# Reshaping a nanobody's interface with ribonuclease T2

The binder covers a mixed surface of ribonuclease T2 from Hyphomicrobiales. Exposed loops carry several acidic side chains, and beside them strands and a helix frame a largely hydrophobic pocket. The binder is a nanobody that reaches this surface with its three variable loops, CDR1, CDR2 and CDR3.

Target sequence: MRGSGRRPRLAGRGAALAALTALGLFLGTGSASAAGPERGARPGSFDFYVLALSWSPGFCALSDKADEREQCRDGAELGFVVHGLWPQRERGYPTDCAGMPRNPSRAAVAQAAGLFPDEGLARYQWRKHGTCSGKSPSDYFADVKRARDMVTIPPQLQDTAADQSFTPIDLERAFVAVNKGLRTDMMSVVCRRGVLQEVRICLSKDLRGFVSCPEIDRSGCRFGDLKVKAPR

Starting nanobody: EVQLQASGGGLVQAGGSLRLSCAASRSLGRFLLAGWYRQAPGKQRELVASISRSGLTNYPDSVKGRFAISRDNAENTVYLQMNSLKPEDTAVYYCNTQLSWNRQFWGQGTQVTVSS

Residues are numbered sequentially along each chain, not by an antibody scheme. Every structure and change in binding described here is a prediction rather than a measurement.

At the start, the binder's Arg26 and Arg30 form salt bridges with target Glu77, while its Leu32 and Leu33 rest on the loops carrying Leu78, Ala113 and Gly114. In CDR2, Arg53 pairs with target Glu70. In CDR3, Trp101 occupies the pocket and Arg103 pairs with target Asp159. Each step mutates the best design so far and is compared with it.

## The CDR3 tip and the CDR1 edge

Step 1 changes asparagine 102 to glycine in CDR3, where the asparagine only grazes target Arg148 and Asp149. The mutant outperforms the starting design in silico and becomes the best design so far. Gly102 still brushes Arg148, while neighbouring Trp101 loses contact with target Leu53, Val81 and Val82. The contacts do not explain the gain, though glycine may let the loop turn more easily.

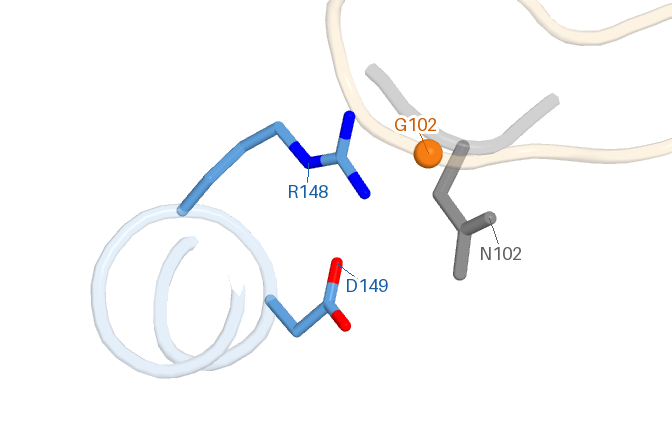
Asparagine 102 to glycine near target Arg148 and Asp149, with the old side chain in gray, the new residue in orange and target residues in blue. Each close-up shows one of several predicted models, with close polar atoms joined by dashes; only those that persist from model to model count as bonds in the text.

Step 2 combines serine 27 to valine in CDR1 with serine 52 to asparagine in CDR2. Ser27 skims target Gly75 and Glu77, and Ser52 skims Ala113. The pair is predicted to be very harmful and is dropped. No reliable bound arrangement emerges, so neither mutation can be singled out.

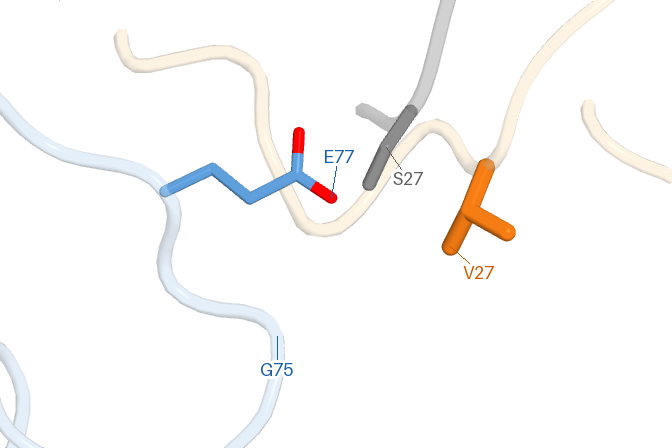
Serine 27 to valine, shown with target Gly75 and Glu77.

Step 3 changes serine 27 to isoleucine alone, at the same light contact with target Gly75 and Glu77. This is predicted to be harmless but no help, and Ser27 stays. The isoleucine finds no lasting partner. Elsewhere, Trp101 picks up target Leu51, Leu53 and Val81, while Ser100 loses Val81. Position 27 seems to tolerate a branched hydrophobic residue, which casts suspicion on Asn52 in step 2 without proving it responsible.

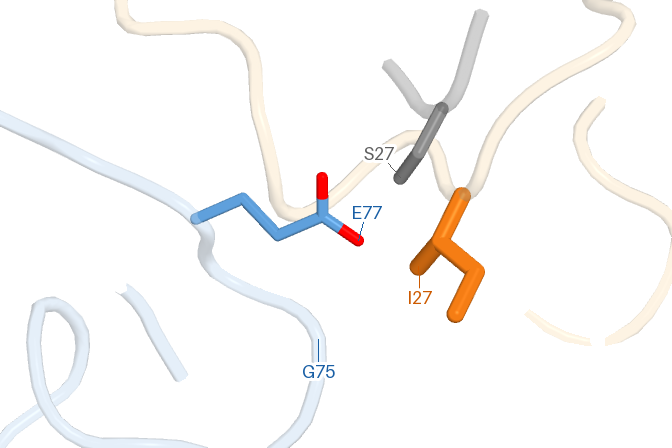
Serine 27 to isoleucine, shown with target Gly75 and Glu77.

Step 4 pairs arginine 26 to lysine with serine 100 to tyrosine. In the best design so far, Arg26 forms a salt bridge with target Asp159. Ser100, in CDR3, lies against target Val81 and hydrogen-bonds to the Phe80 backbone and, through its own backbone, to Arg148. The double mutant underperforms badly in silico and is discarded, with no dependable placement on the target. Lysine keeps the charge, whereas tyrosine brings a large ring into close quarters. Crowding is therefore plausible, but the effects are not separated.

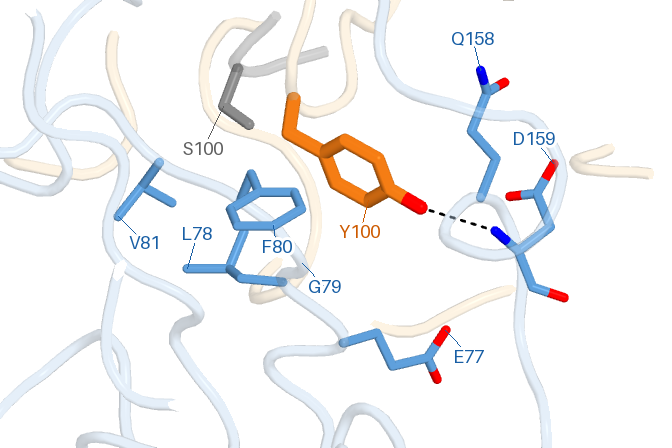
Serine 100 to tyrosine beside target Glu77 through Val81, Gln158 and Asp159.

## The patch around target Leu78 and Gly114

Step 5 changes leucine 32 to glutamine in CDR1. The leucine nestles against target Leu78, Gly114 and Pro117. Predicted binding falls sharply, and the leucine is kept. The mutant cannot be placed with confidence. Glutamine is of similar size, so the likely problem is a polar amide on a nonpolar patch that offers little to replace its hydrogen bonds with water.

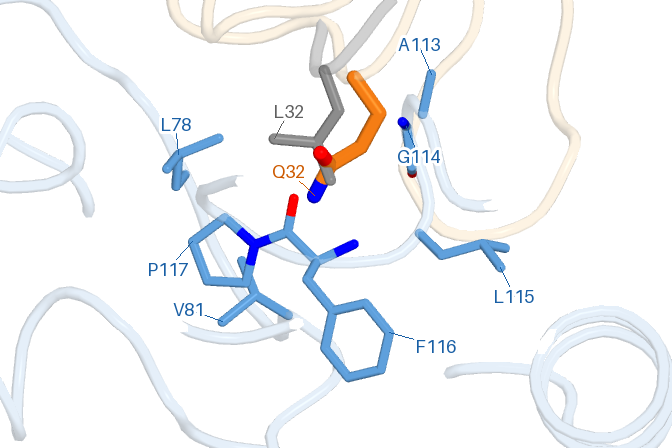
Leucine 32 to glutamine among target residues including Leu78, Gly114 and Pro117.

Step 6 combines leucine 32 to alanine, on that same patch, with arginine 53 to lysine. Arg53 here hydrogen-bonds to the backbone of target Glu70 and leans on Ala76. Together the mutations are predicted to be strongly harmful, and both are rejected. The complex is too uncertain to inspect. Alanine could leave the patch uncovered, and lysine lacks arginine's reach and broad hydrogen-bonding head, so either could contribute.

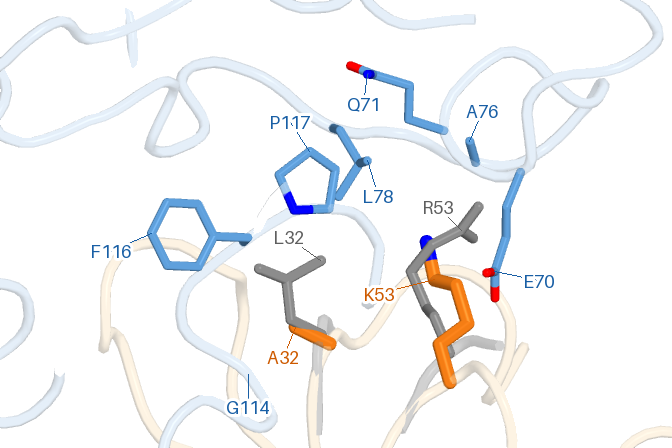
Leucine 32 to alanine and arginine 53 to lysine, with target residues including Glu70, Ala76, Leu78, Gly114 and Pro117.

## CDR2 and the neighbouring CDR1 contacts

Step 7 changes serine 54 to glutamate in CDR2, where the serine makes only glancing contact with target Glu70. The mutation is predicted to be helpful and joins Gly102 in the best design so far. Glu54 lies against target Asp118 and hydrogen-bonds to the backbone of Glu119, and Trp101 regains target Leu51, Leu53 and Val81. The longer side chain's new contacts may outweigh repulsion from Asp118. Net charge alone would be a poor guide here, because a backbone NH can welcome a carboxylate even in an acidic stretch.

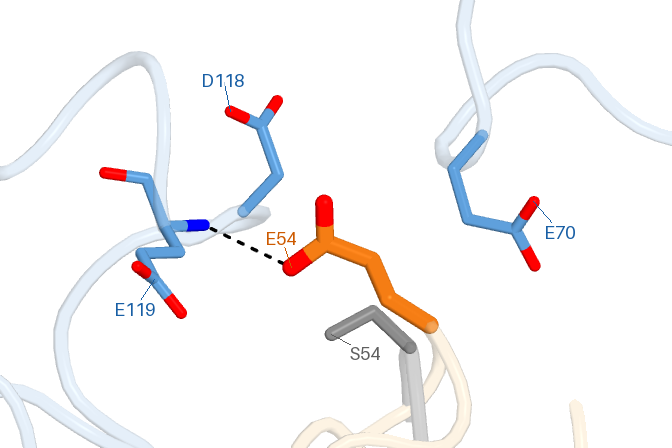
Serine 54 to glutamate near target Glu70, Asp118 and Glu119.

Step 8 changes leucine 56 to phenylalanine, at a CDR2 position resting on target Glu119. In silico the result is a draw, so Leu56 remains. The ring touches the same glutamate, while Arg53 loses its hydrogen bond to the target's Glu70 backbone. The extra bulk apparently finds nothing more to cover.

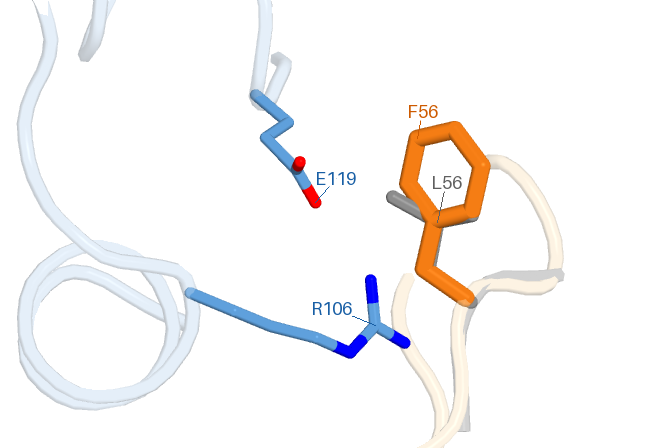
Leucine 56 to phenylalanine near target Arg106 and Glu119.

Step 9 makes two CDR1 mutations, glycine 29 to glutamate and leucine 32 to tyrosine. Gly29 skirts the target loop from Gly75 to Leu78, and Leu32 covers Leu78, Gly114 and Pro117. This design underperforms by a wide margin in silico and is set aside. Without a trustworthy bound model, the cause stays open: glutamate may be repelled by target Glu77, or tyrosine may fit the leucine's space poorly.

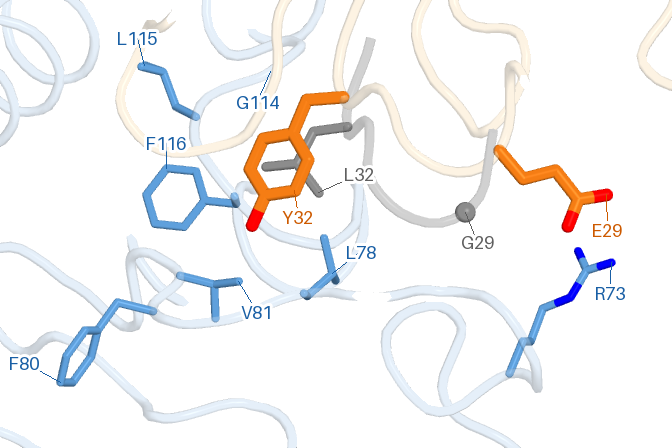
Glycine 29 to glutamate and leucine 32 to tyrosine, with target residues including Arg73, Leu78 and Gly114.

## The hydrophobic pocket and the Glu70 contact

Step 10 changes tryptophan 101 to isoleucine. The tryptophan contacts target Leu51, Leu53, Phe80, Val81, Val82, Arg148 and Ile153, and hydrogen-bonds to the backbones of Arg148 and Val151. The mutation is predicted to be harmful, and Trp101 is retained.

Isoleucine keeps much of the hydrophobic contact and forms a backbone-to-backbone hydrogen bond with Phe80, but loses Leu51, Val82 and the tryptophan's hydrogen bonds. The binder shifts, moving Arg30 toward target Gly75 and Ala76 and breaking the bonds from Arg53 to target Glu70 and from Ser100 to target Phe80. Hydrophobicity alone seems insufficient in a pocket that also suits the indole's breadth and NH donor.

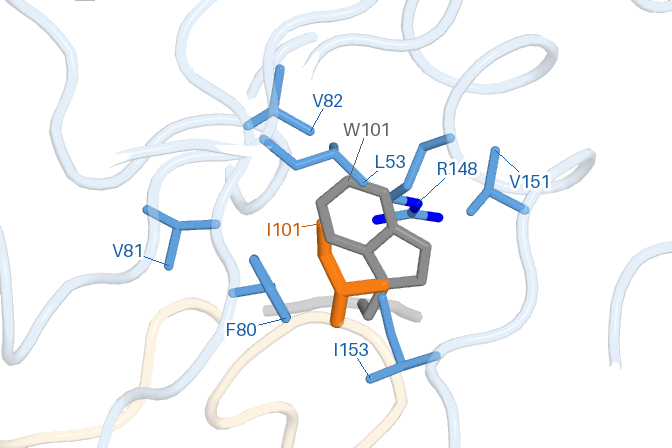
Tryptophan 101 to isoleucine among target Leu53, Phe80, Val81, Val82, Arg148, Val151 and Ile153.

Step 11 changes arginine 53 to tyrosine. The arginine lies along target Glu70, Ala76 and Leu78 and hydrogen-bonds to the Glu70 backbone. A large loss is predicted, so Arg53 stays. No convincing complex forms in the model. A rigid, neutral ring probably cannot copy a long, flexible, positive side chain beside this acidic residue.

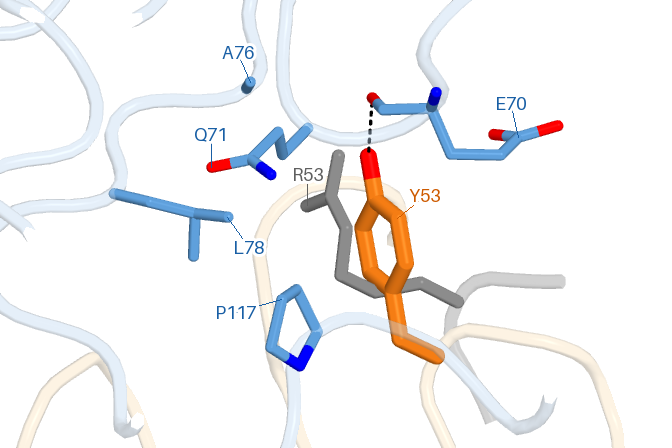
Arginine 53 to tyrosine near target Glu70, Gln71, Ala76, Leu78 and Pro117.

Step 12 combines leucine 32 to threonine with tryptophan 101 to alanine. The leucine covers the target's Leu78 patch, and the tryptophan fills the pocket. The combination is predicted to be severely harmful and is not kept. Its position on the target is unresolved, plausibly because two hydrophobic anchors shrink at once, though their shares of the loss are unknown.

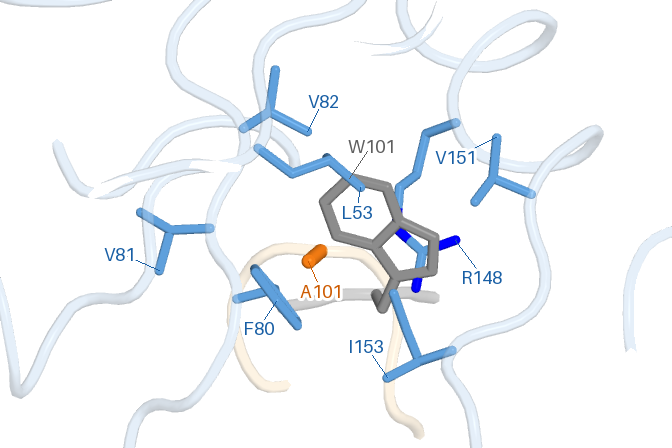
Tryptophan 101 to alanine in the target pocket around Leu53, Phe80, Val82, Arg148 and Ile153.

## The loop from Gly75 to Gly79 and the sites beside it

Step 13 changes leucine 99 to lysine and serine 100 to aspartate in CDR3. Leu99 hardly reaches target Gly114, while Ser100 touches Val81 and hydrogen-bonds to the Phe80 backbone. The pair outperforms the best design so far in silico, and both mutations are carried forward.

Lys99 lies against target Glu77 and hydrogen-bonds to its backbone. Asp100 contacts target Leu78 and bonds to the Gly79 backbone, and the binder's Leu56 trades target Glu119 for Val109. Polar side chains likely suit this loop's exposed backbone, although neither mutation can take the credit alone.

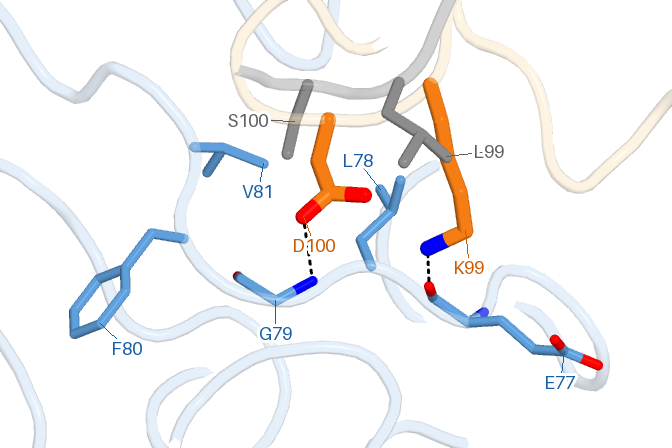
Leucine 99 to lysine and serine 100 to aspartate along target Glu77 through Val81.

Step 14 pairs glycine 29 to isoleucine with glutamine 104 to glutamate. Gly29 just brushes target Gly75 and Ala76, and Gln104, in CDR3, has no consistent partner. Together they are predicted to be helpful, giving a new best design so far. Ile29 settles against Gly75 and Ala76, while Glu104 still makes no stable contact. Covering these small residues with a nonpolar side chain is a plausible explanation, but an indirect contribution from Glu104 cannot be excluded.

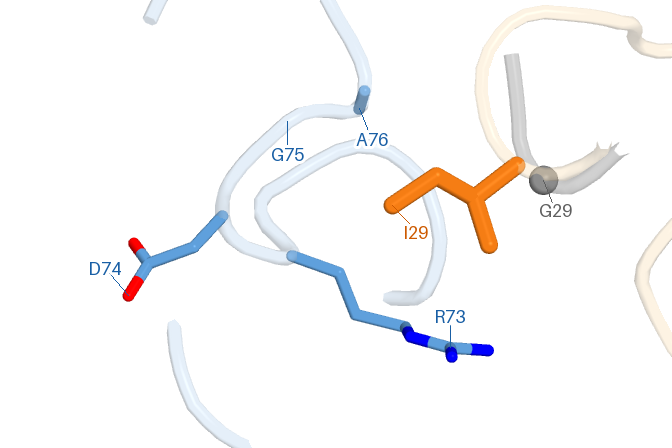
Glycine 29 to isoleucine beside target Arg73, Asp74, Gly75 and Ala76.

Step 15 changes isoleucine 29 to asparagine and leucine 32 to histidine. Ile29 rests on target Gly75 and Ala76, and Leu32 on Leu78 and Gly114. The mutant underperforms heavily in silico and is dropped. Its binding geometry is uncertain. Both mutations put polar groups on nonpolar contacts, which may explain the loss without showing which matters more.

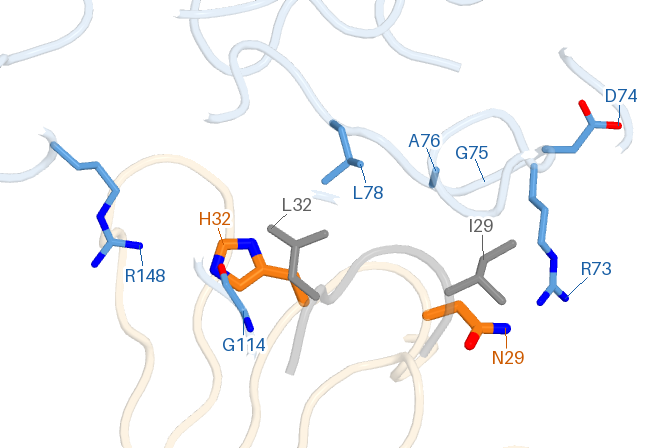
Isoleucine 29 to asparagine and leucine 32 to histidine, with target residues including Gly75, Ala76, Leu78 and Gly114.

Step 16 changes tryptophan 101 to threonine. The tryptophan spans the target pocket from Leu51 to Ile153 and bonds to the Arg148 and Val151 backbones. The prediction is that this is harmful, and Trp101 stays.

Threonine hydrogen-bonds to the Phe80 backbone and touches Phe80, Arg148 and Ile153, but gives up the rest of the pocket. The binder's Gln98, Lys99 and Arg103 gain hydrogen bonds, while Ile29 leaves target Gly75 and Arg53 loses its bond to target Glu70. As with isoleucine, new contacts elsewhere apparently cannot make up for an underfilled pocket.

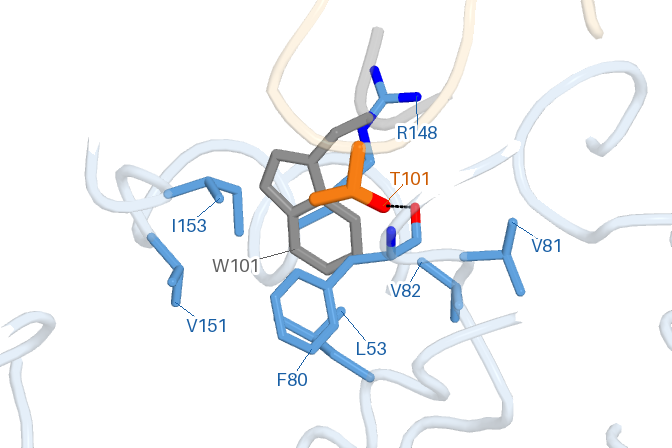
Tryptophan 101 to threonine among target Leu53, Phe80, Val81, Val82, Arg148, Val151 and Ile153.

## The whole interface

The best design overall comes from step 14 and carries Ile29, Glu54, Lys99, Asp100, Gly102 and Glu104. It far outperforms the starting nanobody in silico, and its interface is modelled with confidence.

Final nanobody: EVQLQASGGGLVQAGGSLRLSCAASRSLIRFLLAGWYRQAPGKQRELVASISREGLTNYPDSVKGRFAISRDNAENTVYLQMNSLKPEDTAVYYCNTQKDWGREFWGQGTQVTVSS

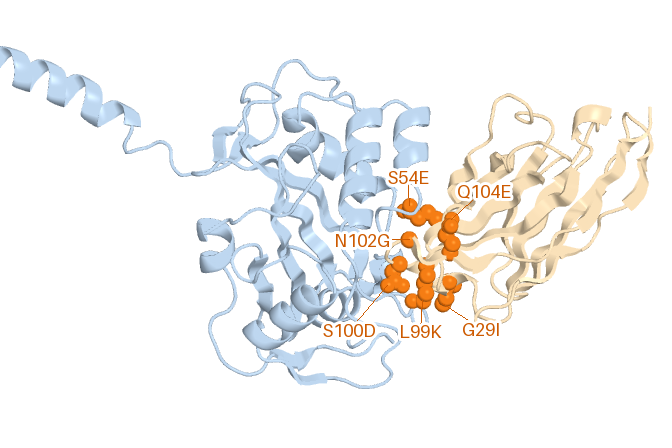
The final complex, with the target in pale blue, the binder in pale orange and side chains that differ from the start as orange spheres.

The predictions favor a binder built around two hydrophobic anchors. Tryptophan at position 101 fills the pocket around target Phe80 and Ile153 and bonds to its backbone. Leucine at position 32 covers target Leu78 and Gly114. Every design replacing that leucine fares far worse, although only glutamine is tested alone.

Around these anchors, the models favor arginine at position 53 beside target Glu70, and they retain the salt bridges from Arg30 to target Glu77 and from Arg103 to target Asp159. They also favor side chains that reach exposed backbone: Glu54 to target Glu119, and the Lys99 and Asp100 pair to target Glu77 and Gly79. Glycine is preferred over asparagine at 102, and nonpolar Ile29, adopted together with Glu104, covers target Gly75 and Ala76.

The predictions argue against smaller residues at 101, a polar residue at 32 and tyrosine at 53, and more tentatively against a bulky ring at 100. Larger hydrophobic side chains at 27 and 56 bring no predicted gain.